# Reading a minibinder interface on ACR, COG1399 (Prevotellaceae), one substitution at a time

The target is ACR, COG1399, from Prevotellaceae; the chain used here may be only one domain of the protein. The binder is a 70-residue minibinder, mostly two helices joined by a glycine-rich loop. Everything below, structures and outcomes alike, is a computer prediction; nobody has measured binding in an assay.

Target sequence: MGSSEVYKIDLKALEQGQNVLEFDFDDAFFQSLETAEVQHGRLHTTVTVNRTDDYFDLDFHTVGSVVVPCDLCLDDMDQPIEADCRMAAKFGESYSEEDDLVTVAEEEGILDIAWFVYESIELNIPIKHVHAPGKCNPAMISMLEAHSATRSSGDEDENAVDPRWEALSDLRLEE

Starting design: QKPLTPTEALEEVLKRAKAEFKALLKRLLAGGGGYSAEFADIRVDFRRSKIDLLKEFRELRKARRRERQQ

Here is the predicted structure of the unmutated complex.
Amino acid sequence: MGSSEVYKIDLKALEQGQNVLEFDFDDAFFQSLETAEVQHGRLHTTVTVNRTDDYFDLDFHTVGSVVVPCDLCLDDMDQPIEADCRMAAKFGESYSEEDDLVTVAEEEGILDIAWFVYESIELNIPIKHVHAPGKCNPAMISMLEAHSATRSSGDEDENAVDPRWEALSDLRLEE
Amino acid sequence: QKPLTPTEALEEVLKRAKAEFKALLKRLLAGGGGYSAEFADIRVDFRRSKIDLLKEFRELRKARRRERQQ
Repeated sequence: MGSSEVYKIDLKALEQGQNVLEFDFDDAFFQSLETAEVQHGRLHTTVTVNRTDDYFDLDFHTVGSVVVPCDLCLDDMDQPIEADCRMAAKFGESYSEEDDLVTVAEEEGILDIAWFVYESIELNIPIKHVHAPGKCNPAMISMLEAHSATRSSGDEDENAVDPRWEALSDLRLEE
Repeated sequence: QKPLTPTEALEEVLKRAKAEFKALLKRLLAGGGGYSAEFADIRVDFRRSKIDLLKEFRELRKARRRERQQ
């Protein structure tokens, strides 16, 4: 995933001890991400970086909202987001990722945070999200109730994983 | 020409899964049109599968770290 220079931290430029950096994420951020289903949002991330020598402990705090479809009426709704995540970084010969530690090539010293913030946001969207009571489209709710009564007579196997997204089973991690 | 990082590999899997999900929704819309309850269920199932993958990915990385330390 490519990202702009906006979501990059120059680790070499940070002072020993605490550094605080702030980033804004808007529609353009989500629209630049091929993986994102969310196309609209407005969030602010505070990154607290504690540098000890060439080891970096990063805490991300993201607050804002994204636009998602209501799972009852399908009209858009605002989903408030408050997400926290933590990772570490250090310098090395080349870029690598190992657990929650990212090694950054010392020659460049650049950490791209776009994916980690996106992942944090995604993990904090409720799996099912619906409008507050009374806020759904009434015509759609009436249609849903009619169709639910018709389909509820089927007692088919409801087990969890749906193979319709075969790509999710293709993930392989290198040793 | 470099091997993908774990994050890049995950991104590629998620891109393909999103494409498959969108294609399924389009087929259902063309075939039935008005079944919003079924759309909601499919969306929830997709999100659950995606979140489970993201969580599993994090746990696999932790397990690999422990194996190397032993």

In the starting model, the binder's first helix runs past target residues W115, W165 and the E34–E37 loop. T7 caps one end, hydrogen-bonding to E97 through both its backbone and its side chain. The second helix carries more charge: R47 pairs with D71, K50 with E37 and E122, and R58 with E119. Between those pairs, I51 and L54 pack on L123. The C-terminal tail is rich in arginine and lies near acidic E98 and D99. "The template" below always means the best design so far.

## W165, the E34 loop and the D99 loop

The first variant pairs L24E, on helix 1, with R65S, in the tail. It likely makes the binder neither tighter nor looser than the template, by prediction. L24 packs on the target's W165; E24 stays against W165 and also reaches R164. S65 nearly loses the contact R65 has with D99. Glutamate's charge suits nearby R164, which may offset the lost greasy surface. The template stays as it was.

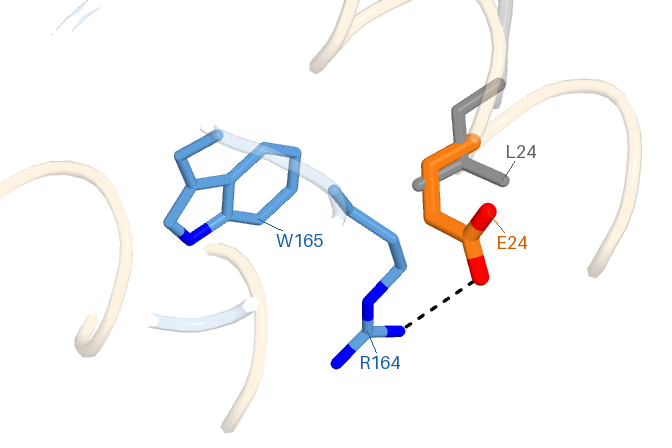
Close-up of L24E, with target residues R164 and W165. Throughout, dashed lines are the polar contacts of just the one model drawn; only those that persist from model to model count as bonds in the text.

Next come K18L, L25M and L54I together. If we introduce them, what we should see is tighter predicted binding, and this variant becomes the template. K18's side chain hydrogen-bonds to the backbone of the target's E34 and A36 and packs along T35, A36 and E37. L18 gives up those hydrogen bonds but still packs on T35 and A36. I54 keeps L123 and adds E119, while residue 25 has no steady contact either way. A plausible reading is that a nonpolar side chain suits the T35–A36 patch, though the three substitutions aren't separated.

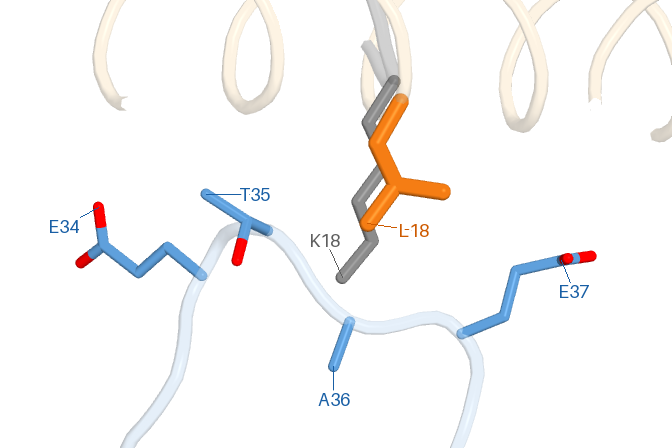
Close-up of K18L, with target residues E34, T35, A36 and E37.

A17K plus R65F is expected to lower affinity for the target, so the template is kept. A17 packs on L168, and K17 has no steady contact. In this template R65 pairs with D100, packs on D99 and hydrogen-bonds to D99 through its backbone; F65 only packs on D99. The pose also shifts, costing V13 its packing on L168 and L171 and R16 its salt bridge with D170, while K50 gains packing on E122. Phenylalanine can't replace arginine's charge beside two aspartates, but the lysine may be just as much to blame.

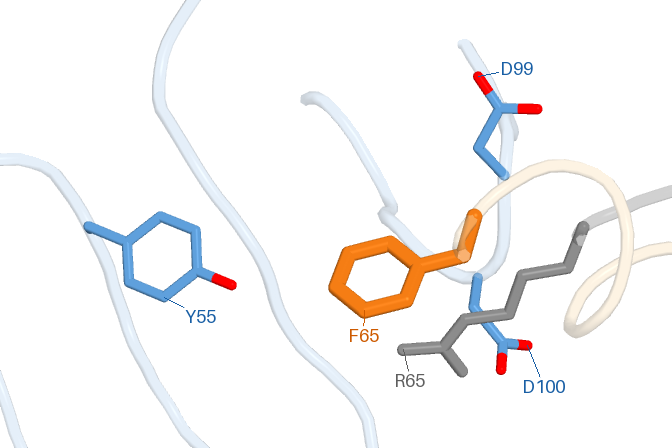
Close-up of R65F, with target residues Y55, D99 and D100.

## Around E122, E97 and D71

Bearing the A37I and K50G substitutions, the binder is predicted to bind the target far less strongly, and the template stands. A37 has no steady contact beforehand, while K50 forms a salt bridge with the target's E122. The model of the variant is too uncertain to read new contacts from. Glycine has no side chain to answer E122's charge, which probably hurts, but A37I can't be cleared.

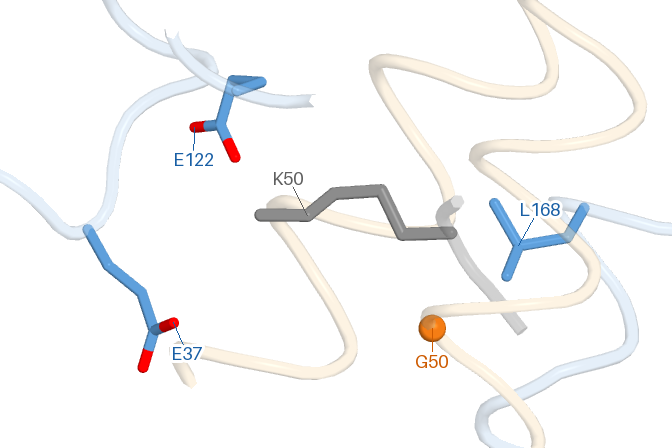
Close-up of K50G, the variant laid onto the earlier design's pose, with target residues E37, E122 and L168.

Change: P6I and D41E. Effect on the binder's predicted hold on the target: looser, so the template carries on. P6 packs on the target's E97, and I6 hardly meets it. Residue 41 touches nothing steadily as either acid. The binder also moves: Y35 loses L72, L74 and a hydrogen bond to the backbone of D71, while S36 picks up L72's backbone and L144, and A40 packs on D71. The new contacts apparently don't repay the lost ones, and neither substitution can be singled out.

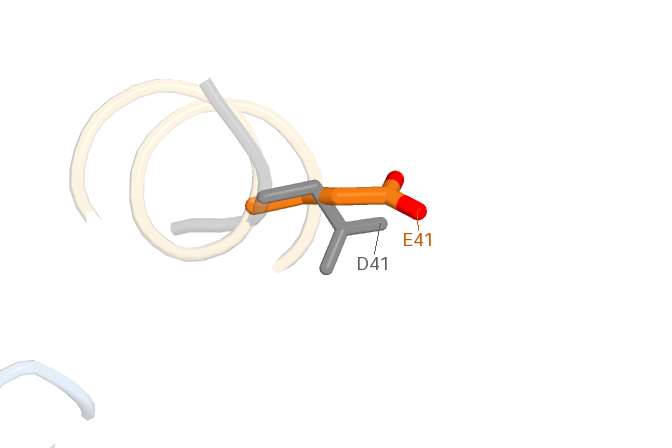
Close-up of D41E, the old binder laid onto the new pose, with no target residue close enough to be drawn.

L24M with A40H likely makes a much looser binder than the template, in the model's view, and is not carried forward. Residue 24 has no steady contact here before or after. H40 looks productive: its side chain hydrogen-bonds to the backbone of the target's D71 and packs on D71 and L72. Yet Y35 loses its own hydrogen bond to D71's backbone and its packing on L72. The larger histidine may be crowding tyrosine out, though that swap alone hardly explains so large a drop.

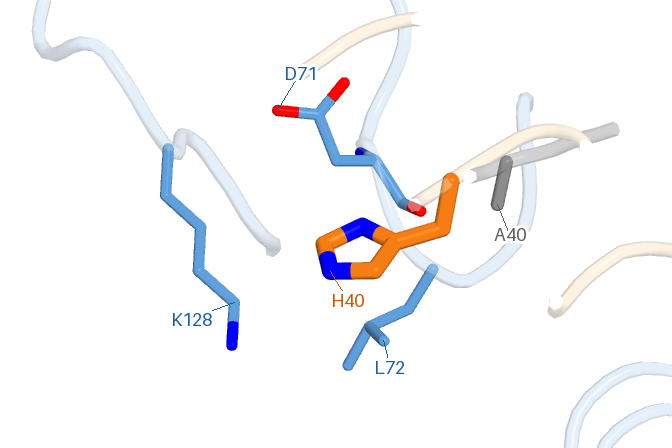
Close-up of A40H, with target residues D71, L72 and K128.

## The W165–L168 stretch and the E119–L123 helix

If we introduce E20R and R61K, what we should see is much looser predicted binding, and the template is retained. E20 only grazes the target's A167, while R61 packs on D99. No reliable new pose emerges, so the fate of those contacts is unknown. R61K keeps the positive charge, whereas E20R reverses one; that reversal is a reasonable suspect, not a proven one.

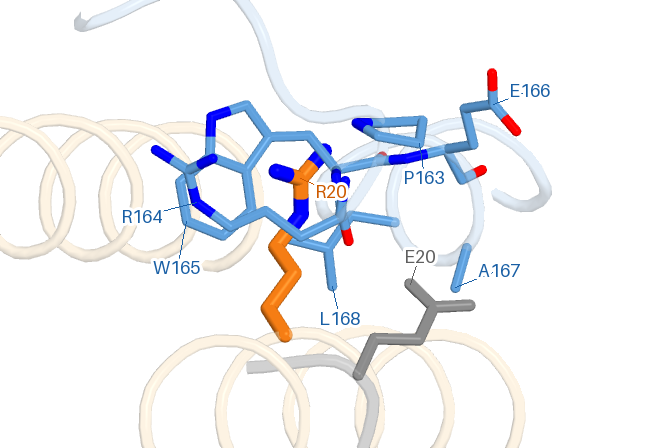
Close-up of E20R, the variant laid onto the earlier design's pose, with target residues P163, R164, W165, E166, A167 and L168.

E20D, E56Y and R58F together are expected to lower affinity for the target sharply, leaving the template unchanged. E56 pairs with the target's R172, and R58 pairs with E119 while packing on L123. The variant's pose is again unreliable. Both aromatic replacements lack the charge for those salt bridges, a likely part of the problem, with E20D's share unknown.

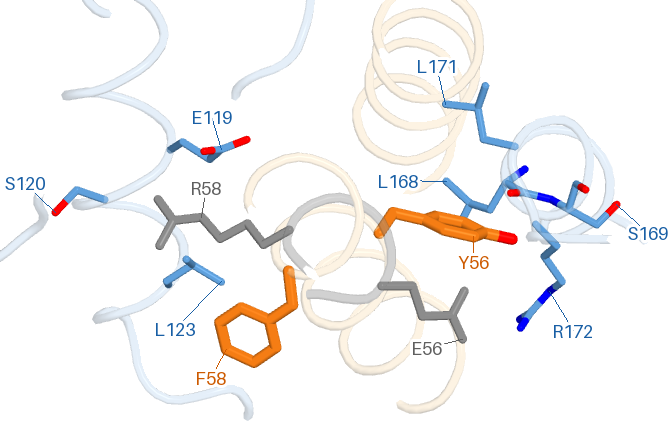
Close-up of R58F and E56Y, the variant laid onto the earlier design's pose, with target residues E119, S120, L123, L168, S169, L171 and R172.

Bearing E20D and I51M, the binder is predicted to bind the target far less strongly, and the template remains in place. I51 packs on the target's L123, but the variant's model can't be trusted to show what M51 does. Both changes are chemically mild, and the contacts don't explain such a large fall.

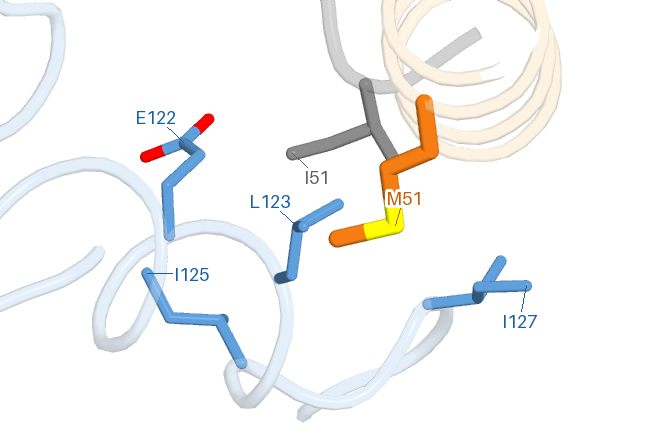
Close-up of I51M, with target residues E122, L123, I125 and I127.

Change: A37V and I42L. Effect on the binder's predicted hold on the target: far looser, so the template is kept. A37 has no steady contact and I42 only brushes W165. With no dependable pose for the variant, the contacts offer no explanation. Added bulk at 37 may be unwelcome, since A37I also appears in a failing pair, but neither case isolates it.

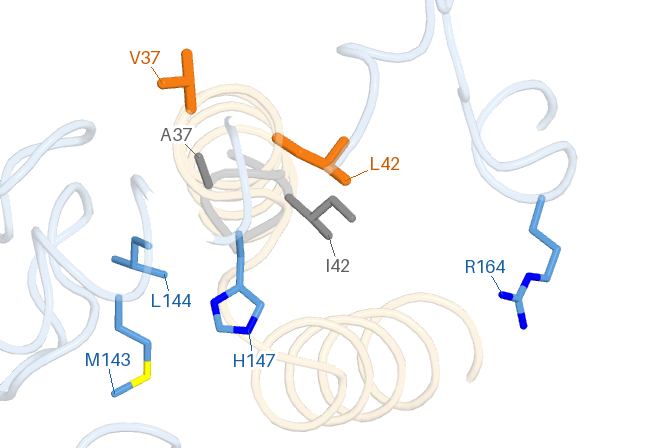
Close-up of I42L and A37V, with target residues M143, L144, H147 and R164.

## Beside W115 and E119

E11R with R58Q likely makes a tighter binder than the template, by prediction, and becomes the new one. R11 packs on the target's W115 just as E11 does. Q58 swaps the salt bridge with E119 for a hydrogen bond and loses L123. Elsewhere, R16 loses D170, and Y35 loses L72 and the backbone of D71. On contacts alone this looks like a net loss, so the gain goes unexplained. It does show that residue 58 can meet E119 without a full charge.

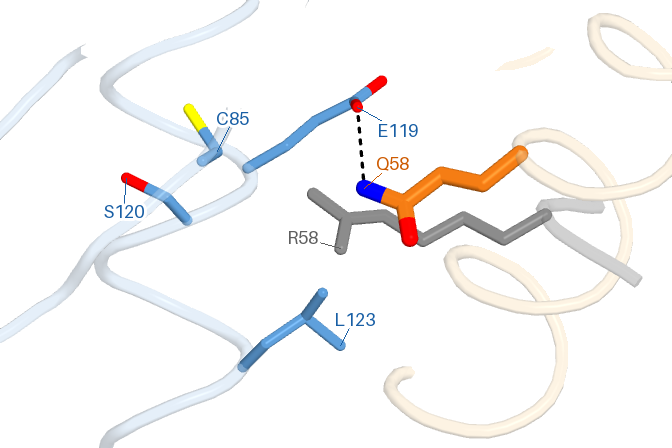
Close-up of R58Q, with target residues C85, E119, S120 and L123.

If we introduce R11A, R16K and K55R, what we should see is looser predicted binding, and the template holds. A11 still packs on the target's W115, and K16 grazes A167 as R16 does. R55 nearly loses L123, and E38's salt bridge with R151 disappears, while L53 gains L171. Alanine's smaller surface against W115 may contribute, but three substitutions are in play.

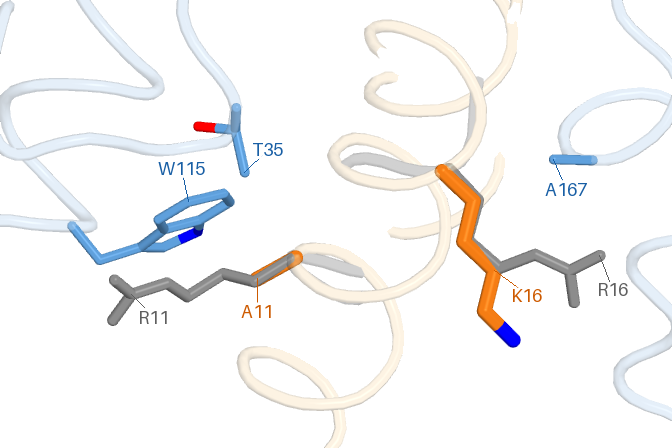
Close-up of R11A and R16K, with target residues T35, W115 and A167.

## L144, H147 and the I127 loop

S36I and F46Y together are expected to raise affinity for the target, and this variant becomes the template. S36 barely meets the target's L74 and L144; I36 packs firmly on both. Y46 stays on W165, as F46 does, and V13 loses L168. Isoleucine offers more nonpolar surface to two leucines than serine can, which probably helps, though F46Y may share the credit.

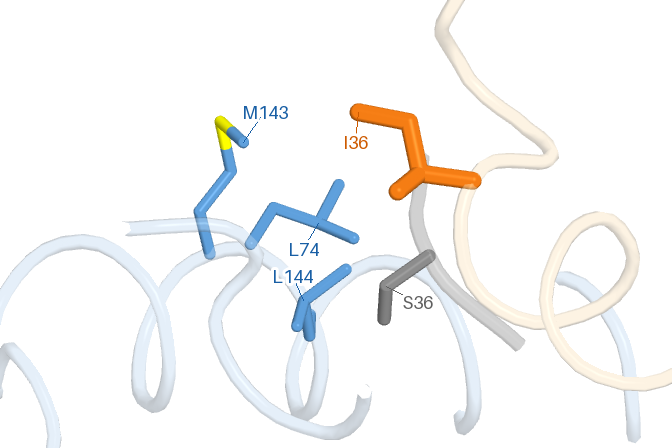
Close-up of S36I, the old binder laid onto the new pose, with target residues L74, M143 and L144.

Bearing G33P, I51V and R68K, the binder is predicted to bind the target with unchanged strength, so the template stays. P33 gains packing on the target's H147, V51 keeps L123, and K68 loses the salt bridge R68 makes with D99. The pose shifts a little company with it, as R64 comes to pack on E98. Gains and losses may simply balance.

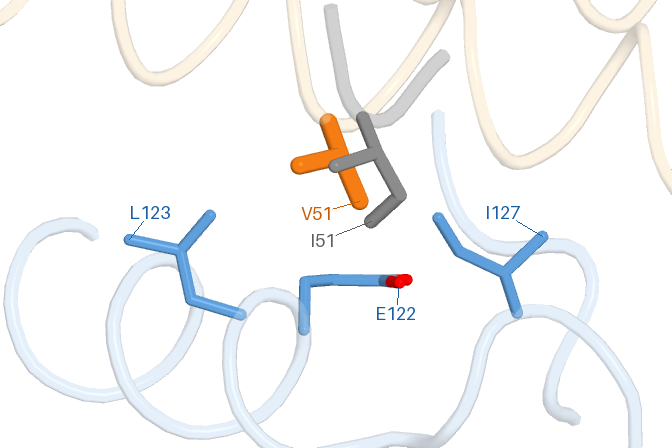
Close-up of I51V, with target residues E122, L123 and I127.

Change: G34N and V44I. Effect on the binder's predicted hold on the target: neither tighter nor looser, and the template is not replaced. N34 loses a faint touch on H147. I44 keeps V44's packing on I127 and adds K128. One extra methylene group on an already nonpolar side chain seems to matter little here.

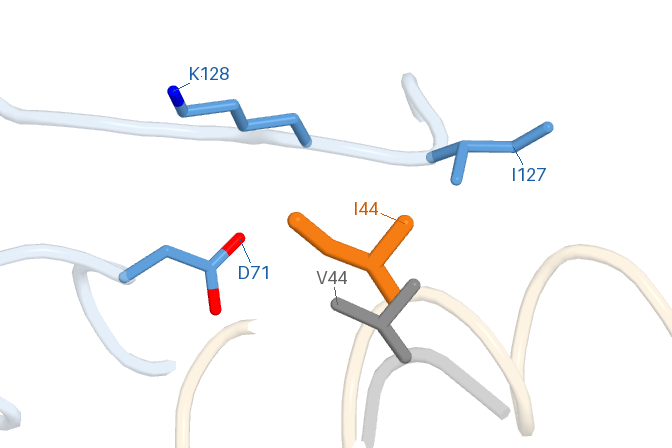
Close-up of V44I, with target residues D71, I127 and K128.

## The final design and what this target wants

The best design overall is the template set by S36I and F46Y. It also carries K18L, L25M, L54I, E11R and R58Q, and it is predicted to bind far better than the starting design.

Final design: QKPLTPTEALREVLKRALAEFKALMKRLLAGGGGYIAEFADIRVDYRRSKIDLIKEFQELRKARRRERQQ

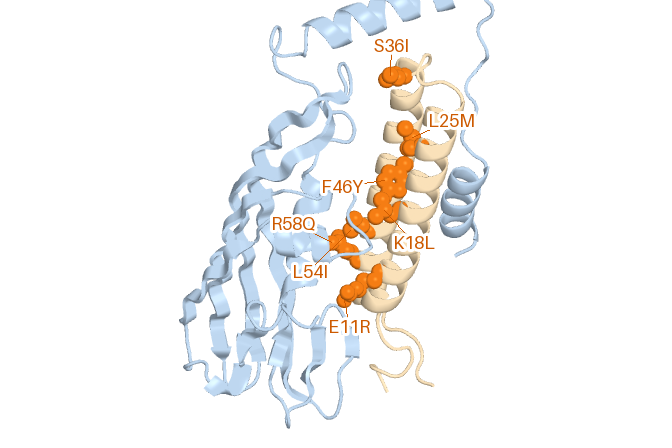
The whole final complex, target pale blue and binder pale orange, with the side chains that differ from the start as orange spheres.

The predictions favor nonpolar or aromatic side chains where the target is greasy: L14 and L18 by T35, F21 and Y46 on W165, I36 on L74 and L144, V44 on I127, and I51 and I54 on L123. Valine also appears acceptable at 51 and isoleucine at 44. Position 24 is more permissive, since glutamate costs nothing visible in its pair.

Around that surface, they favor matched charge: K15 to E34, R43 and R47 to D71, K50 to E122, E56 to R172, E38 to R151, and arginines in the tail near E98 and D99. Position 58 can use glutamine to reach E119. Position 65 is less clear, because serine is tolerated in one pair while phenylalanine appears in a weaker one.

As for what to avoid, the predictions advise caution with glycine at 50, aromatics at 56 and 58, lysine at 17, isoleucine at 6, histidine at 40, and larger side chains at 37. E20 is best left alone: every variant that changes it falls sharply, even to aspartate. All of these warnings come from combined substitutions, so each is a lead to test singly, not a settled rule.